The target was an ArsR/SmtB family transcription factor from Streptomyces, possibly a single domain of it: MFKTLGDPVRLQLLMQLAERSGAEAAVHELADVGVSLATVSHHLKRLRCIGLIESRRDGRLIYYRLGVGVRAALMQILHQRSQVNVQ

The starting binder was a nanobody, numbered here sequentially along its chain: QVQLQESGGGLVQAGGSLRLSCAASGSIDSIYRSGWYRQAPGKLRELVAAINRRGRTRYADSVKGRFTISRDNAKNTVYLQMNSLKAEDTAVYYCNAFLRVGGSGGLYWGQGTQVTVSS

Co-folded model of the target and the binder:
């Protein structure tokens, strides 16, 4: 988790999922970070591989949600890092 | 060089209104996703409202119907209109935004602005 939070796109994707209160999101709902959908999908695959998010498939769409306990951990980290920009 | 600056906080009576502003200073390409968070003493920082580049919004349940987030892309500013304020809304309010500067993306936080709601 520590290294992943140093990447601003991955951090923003985690924050968007945390704001949904456990609700799932498709890639196109998360893509508002100024990079291509392919790049967003790559970051989401990386986050899934390290266990921070989970996915399920529904036809052509893949939906993502935070892993269990990840929302609480993320909010604590944001509490500690409230004045630190990530670039 | 690039900073987010919050303004508009202060002391207000319960039932009153405040409008917070979050302006990106410096030369930026655009503001993507932005949001307002708040932190009361002894509590963790929580989301209040978020707005994406297209203008879609999301709100914490505790503020739905009372708060409105909006953006003005020409001014690189995000606003939080806070109506029907309650004592429970007392907190430091922080904005964040995903900004692109010279083609590079980054997540930026403001310094925070105090909102105090008196009874």

The site took in a helical stretch of the target from P8 to R20, a loop around D32, V33 and G34, and the region from H79 to the C-terminal Q87. The nanobody's CDR1 and CDR2 reached toward the loop, its CDR3 extended across the helix to the tail, and framework residues such as Y37 and W109 lay against target M15. All structures, and all verdicts on whether binding rose, fell or held, came from computation rather than experiment.

Round 1 changed N to Y at position 96, a CDR3 residue that only grazed target M15. Predicted affinity was essentially unchanged, and the starting design remained the current lead. The tyrosine rested against M15 and hydrogen bonded to target E19, but contacts with target D32 and G34 were lost elsewhere, perhaps cancelling the gain.

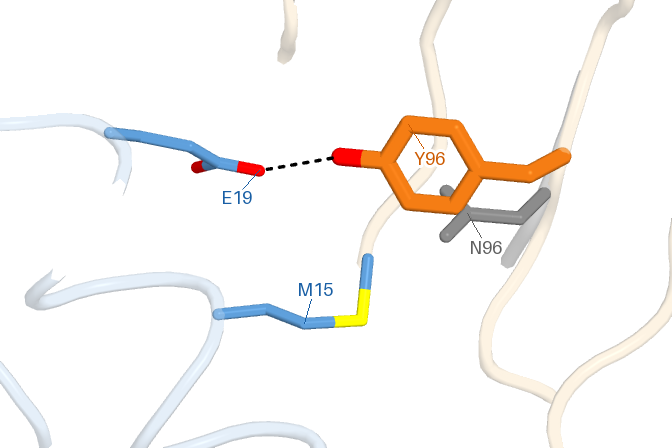
N to Y at position 96 beside target M15 and E19, with the old side chain gray, the new one orange and target residues blue. Only one of the repeated predictions is pictured each time, with dashes for its possible hydrogen bonds; the discussion ignores those that don't recur across predictions.

Round 2 changed G to L at position 105 in CDR3, where the glycine had brushed target P8 and Q87. The variant came out ahead in the prediction and became the current lead. The leucine settled against P8, and covering that nonpolar ring probably outweighed some lost packing between binder R100 and target G34.

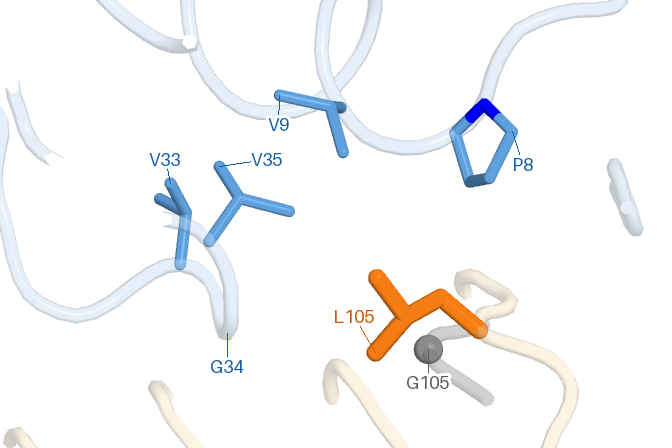
G to L at position 105, with target P8, V9, V33, G34 and V35.

Round 3 combined Y to N at position 32, L to W at position 107 and Y to S at position 108. In CDR1, Y32 had lain against target G34; in CDR3, L107 had contacted target L11 and Y108 had skimmed target N85. The set was expected to hurt binding and was dropped. The tryptophan reached target L11, L78 and V84, and the serine hydrogen bonded to target Q83, while the asparagine made only faint contacts. The weaker hold on the target loop may have been costly, but no single change could be blamed.

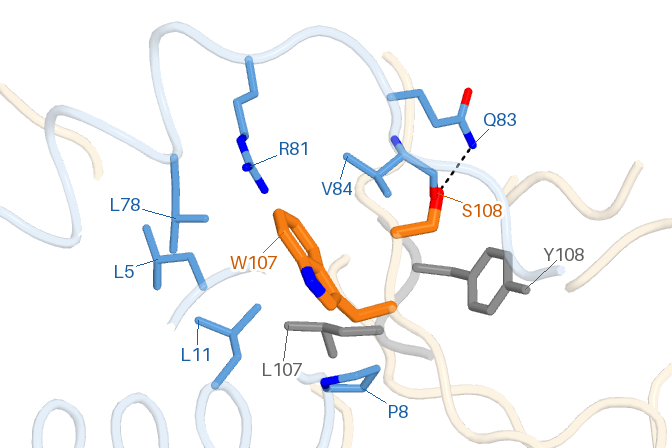
L to W at position 107 and Y to S at position 108, near target L11, L78, Q83 and V84.

Round 4 changed G to L at position 106, another CDR3 glycine in light contact with target P8. Predicted affinity decreased sharply, and the complex could no longer be modelled reliably. This position may have lacked room for a side chain, or the loop may have needed a backbone shape that glycine adopts most easily.

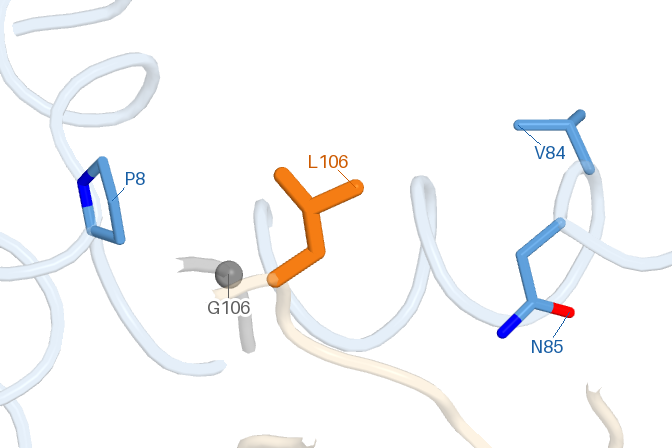
G to L at position 106, with target P8, V84 and N85.

Round 5 paired R to H at position 53 with G to M at position 106. The backbone of CDR2 residue R53 had hydrogen bonded to target D32, and G106 had grazed target P8. The pair came out far behind in the prediction, with no dependable binding geometry. Losing the glycine was a plausible cause given round 4, though the histidine could have contributed.

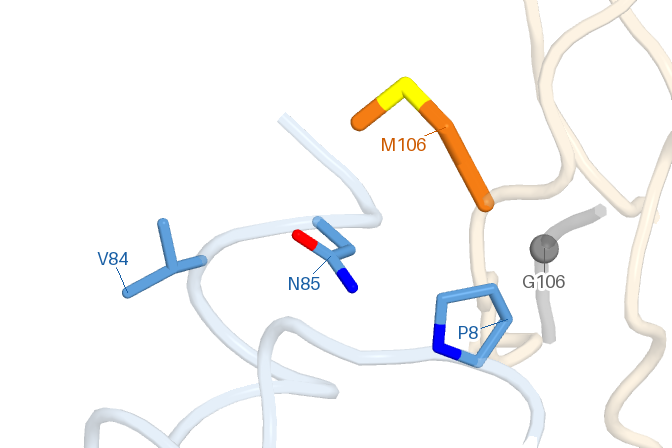
G to M at position 106, with target P8, V84 and N85.

Round 6 made the changes R to Y at position 33, R to W at position 58 and L to H at position 107. CDR1 residue R33 had contacted target Q16 and formed a salt bridge with E19, CDR2 residue R58 had sat against the like-charged target R20, and L107 had touched target L11. Together they were expected to hurt binding severely, and the binder's placement became uncertain. Both a charge pair and a hydrophobic contact were disturbed, and either might have been responsible.

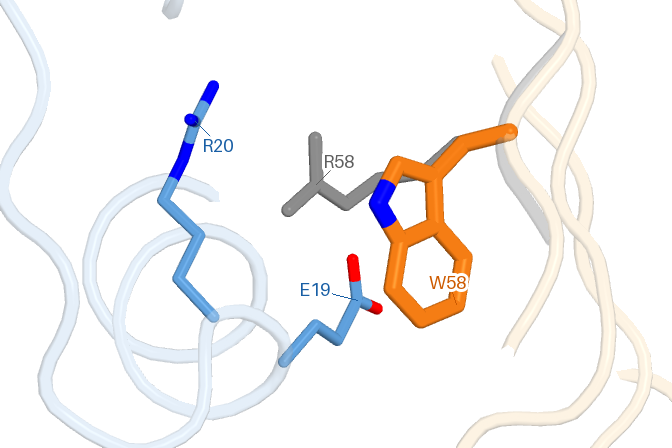
R to W at position 58, laid onto the earlier design's pose near target E19 and R20.

Round 7 changed Y to E at position 32, replacing the ring that rested on target G34. Predicted affinity decreased. The glutamate scarcely reached G34, and a new hydrogen bond from binder N52 to target D32 did not compensate. The loss of a broad packing surface was the likely reason, possibly compounded by placing a negative charge near D32.

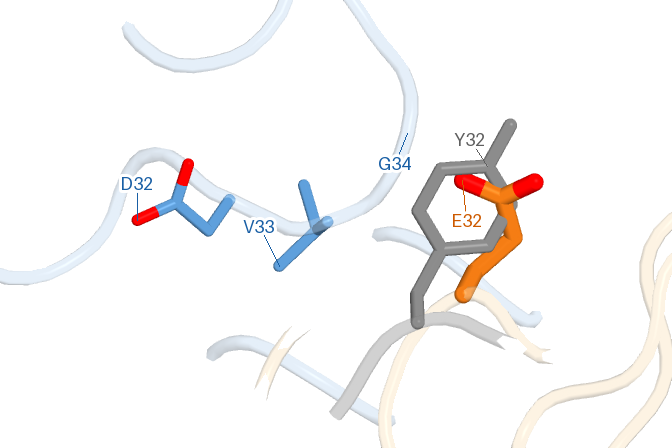
Y to E at position 32, with target D32, V33 and G34.

Round 8 joined F to M at position 98 with Y to L at position 108. In CDR3, F98 had nestled among target P8, V9, Q12 and V33, while Y108 lightly touched target N85. The variant fell far behind in the prediction and yielded no trustworthy complex. A flexible methionine may have filled the patch less well than a flat ring, but its effect could not be separated from the leucine's.

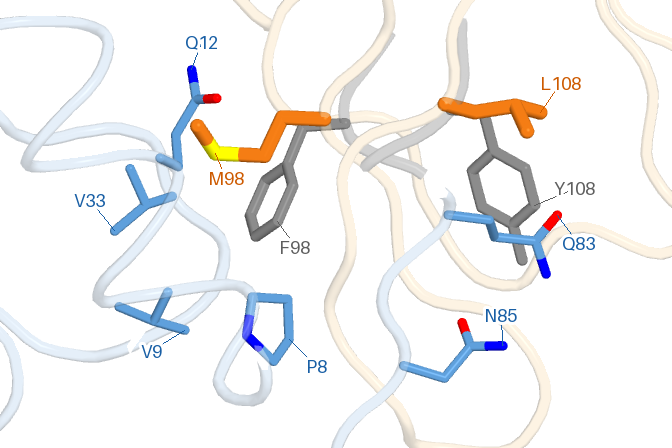
F to M at position 98 and Y to L at position 108, laid onto the earlier design's pose near target P8, V9, Q12, V33, Q83 and N85.

Round 9 tried Y to H at position 32 and F to H at position 98, whose rings had met target G34 and the patch around P8, respectively. Predicted affinity dropped steeply, and no convincing arrangement emerged. Histidine is smaller and more polar than either residue, so the pair may have weakened neighboring nonpolar contacts at once.

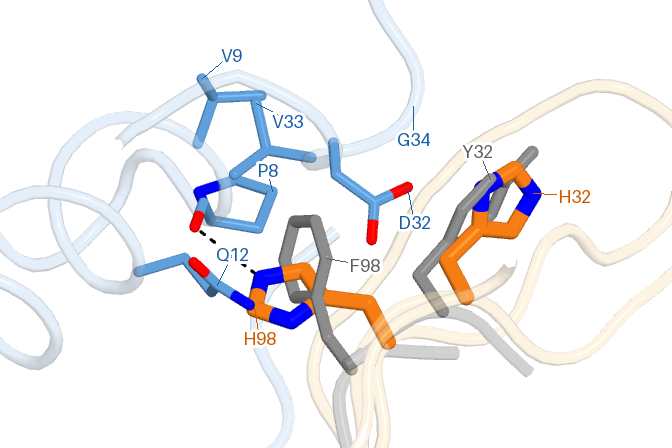
F to H at position 98 and Y to H at position 32, with target P8, V9, Q12, D32, V33 and G34.

Round 10 introduced N to K at position 96, L to V at position 107 and Y to M at position 108. The old residues had grazed target M15, leaned on L11 and grazed N85, respectively. The combination was expected to hurt greatly, leaving the binding mode unresolved. A charge beside M15 or a shorter reach toward L11 could have mattered, but neither was tested alone.

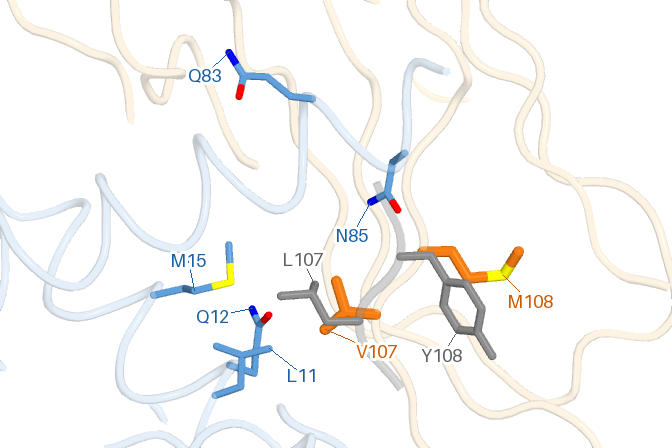
L to V at position 107 and Y to M at position 108, with target L11, Q12, M15, Q83 and N85.

Round 11 changed N to Y at position 52 and S to R at position 104. N52 in CDR2 had rested against target D32, whereas S104 in CDR3 had no consistent partner. Predicted affinity held about level, so the current lead stayed. The tyrosine kept the D32 contact and the arginine found no steady partner, consistent with a largely unaltered interface.

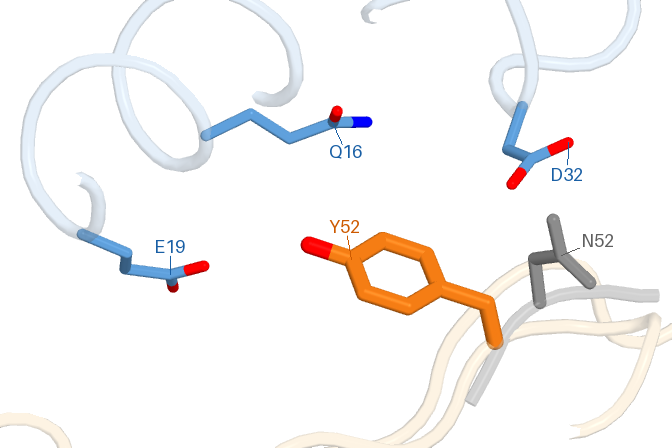
N to Y at position 52, with target Q16, E19 and D32.

Round 12 combined F to L at position 98, in the patch formed by target P8, V9, Q12 and V33, with G to P at position 106, at the edge of P8. This came out far behind in the prediction, and the binder could not be placed with confidence. Proline restricts the backbone and could have distorted CDR3, although the smaller residue at 98 might also have played a part.

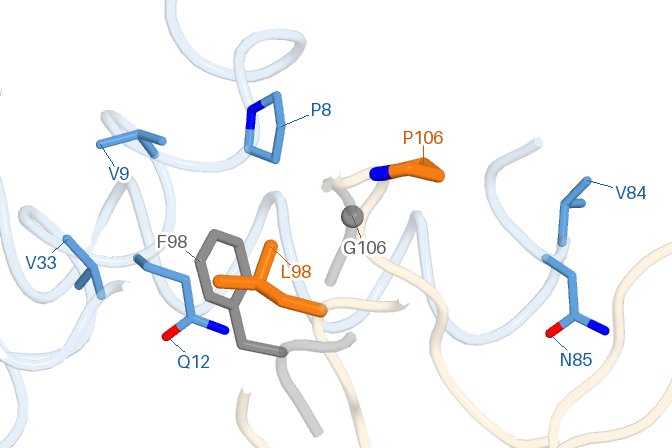
F to L at position 98 and G to P at position 106, with target P8, V9, Q12, V33, V84 and N85.

Round 13 paired Y to N at position 32 with L to M at position 105, residues that had contacted target G34 and P8, respectively. The pair was expected to hurt binding. Methionine preserved the P8 contact, but asparagine only brushed target Q12, and binder R100 lost its hydrogen bond to the G34 backbone. A looser grip on the loop probably outweighed new framework contacts with target A72 and H79.

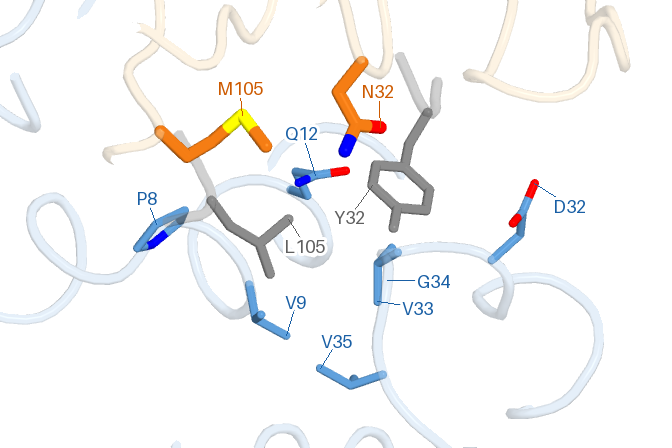
L to M at position 105 and Y to N at position 32, with target P8, V9, Q12, D32, V33 and G34.

Round 14 made the changes F to S at position 98 and S to R at position 104. F98 had covered target P8, V9, Q12 and V33, and S104 had no lasting contact. Predicted affinity increased, and the variant became the current lead. The serine hydrogen bonded to Q12 and the arginine grazed target Q87. Binder R33 also gained a backbone hydrogen bond with target D32, and L107 reached Q12. These adjustments may have repaid the lost ring, though neither change could be credited alone. Phenylalanine was evidently not indispensable at 98.

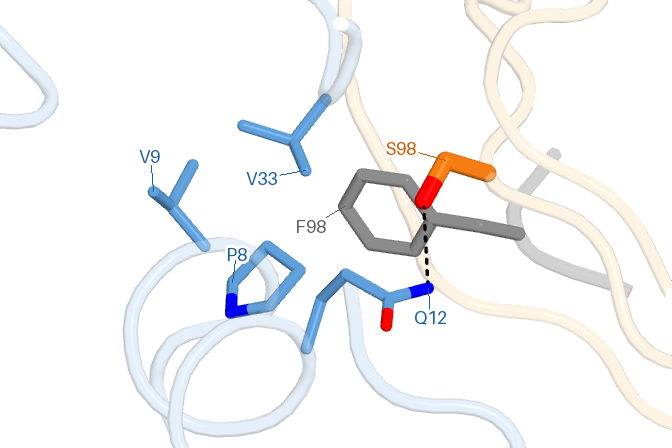
F to S at position 98, with target P8, V9, Q12 and V33.

Round 15 changed R to D at position 58, where the arginine had lain against the positively charged target R20. The change was neutral in the prediction and was not kept. The aspartate made no steady contact, so any relief of repulsion may have been offset by lost packing.

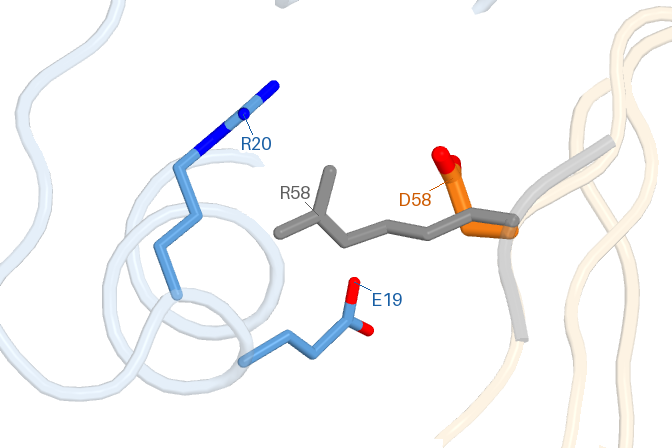
R to D at position 58, with target E19 and R20.

Round 16 changed Y to T at position 32, whose ring now spanned target D32, V33 and G34. The variant came out behind in the prediction. Threonine only skimmed V33 and G34, and the backbone bond from binder R33 to target D32 disappeared, as did contacts made by L105 and L107. As with glutamate and asparagine, a smaller side chain seemed unable to cover the loop.

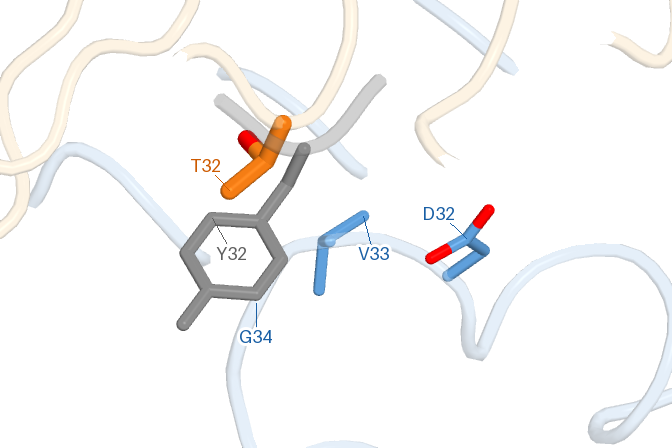
Y to T at position 32, with target D32, V33 and G34.

Round 17 brought together N to Y at position 96, S to F at position 98 and V to S at position 101, all in CDR3. N96 had brushed target Q12 and M15, S98 had hydrogen bonded to Q12, and V101 had no regular partner. The set was expected to help and became the current lead. Y96 lay against M15 and bonded to target E19, F98 regained its patch, and S101 grazed target Q87. Binder L107 also reached M15, while several contacts with target D32 were lost. Fuller coverage of the helix may explain the gain, but the tyrosine alone had been neutral in round 1, so the credit went to the combination.

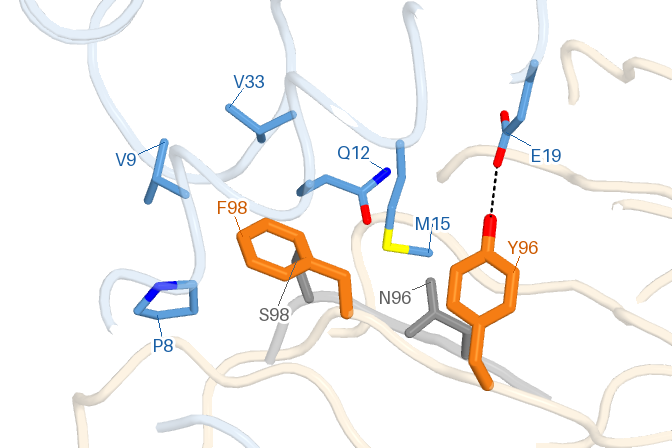
S to F at position 98 and N to Y at position 96, with target P8, V9, Q12, M15, E19 and V33.

Round 18 changed Y to F at position 96, removing the hydroxyl from a residue that contacted target M15 and hydrogen bonded to E19. Predicted affinity increased, making this the current lead. The phenylalanine only grazed target Q12, so its own contacts did not explain the result. Binder R33 gained a hydrogen bond to Q12 and Y37 moved against E19, suggesting that the benefit lay in how the neighbors settled.

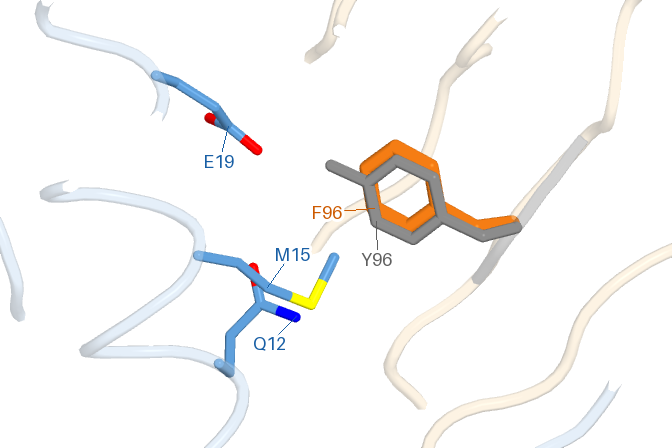
Y to F at position 96, with target Q12, M15 and E19.

Round 19 changed R to Y at position 33. The arginine had hydrogen bonded to target Q12, rested against Q16 and formed a salt bridge with E19. Predicted affinity decreased sharply, no reliable complex was obtained, and the change was discarded. Tyrosine cannot replace the positive charge, so losing this polar network was the probable cause, and it may have contributed in round 6 as well.

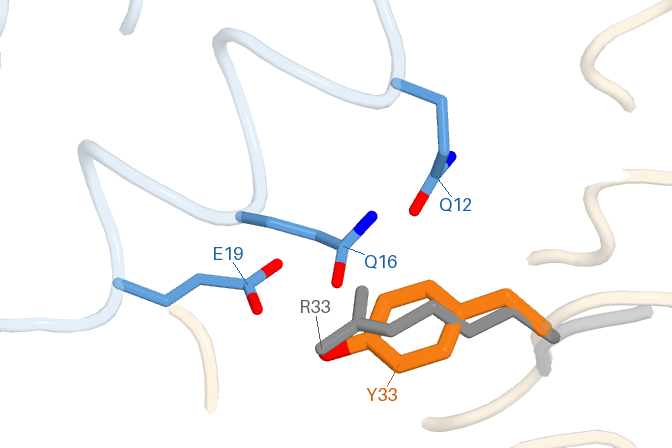
R to Y at position 33, laid onto the earlier design's pose near target Q12, Q16 and E19.

The best design was the one from round 18, which came out far ahead of the start in the prediction and had a confidently modelled interface. It carried N to F at position 96, V to S at position 101, S to R at position 104 and G to L at position 105: QVQLQESGGGLVQAGGSLRLSCAASGSIDSIYRSGWYRQAPGKLRELVAAINRRGRTRYADSVKGRFTISRDNAKNTVYLQMNSLKAEDTAVYYCFAFLRSGGRLGLYWGQGTQVTVSS

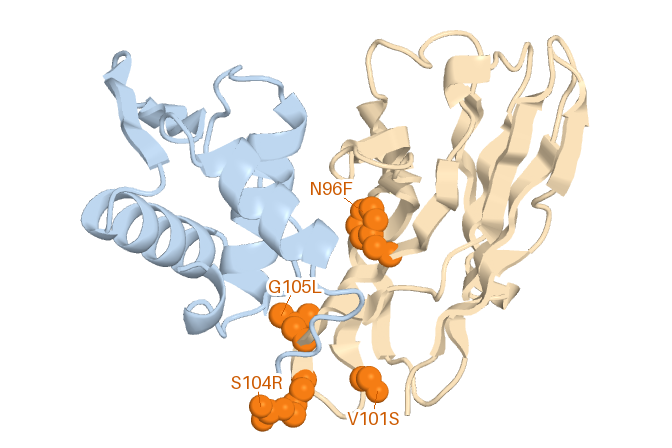
The whole final complex, with the target pale blue, the binder pale orange and side chains that differ from the start as orange spheres.

Against this target, the predictions favored arginine at binder position 33 to engage target Q12, Q16 and E19, and tyrosine at 32 to cover the V33 and G34 loop. In CDR3 they favored leucine over glycine at 105 and phenylalanine over tyrosine at 96. Phenylalanine at 98 filled the patch of target P8, V9, Q12 and V33, although serine served in one combination. L107 covered target L11 and M15, but was only ever varied alongside other changes. Framework Y37 and W109 around target M15, and R53 and R54 paired with target D32, also carried the final modelled interface, though their individual worth was untested.

The predictions argued against replacing G106, putting smaller polar residues at 32, or trading the charge at 33 for a ring, and they showed no reward for reversing the charge at 58. They favored nonpolar cover of the target helix and a positive partner for target E19, while an extra hydrogen bond was no guarantee of better predicted binding.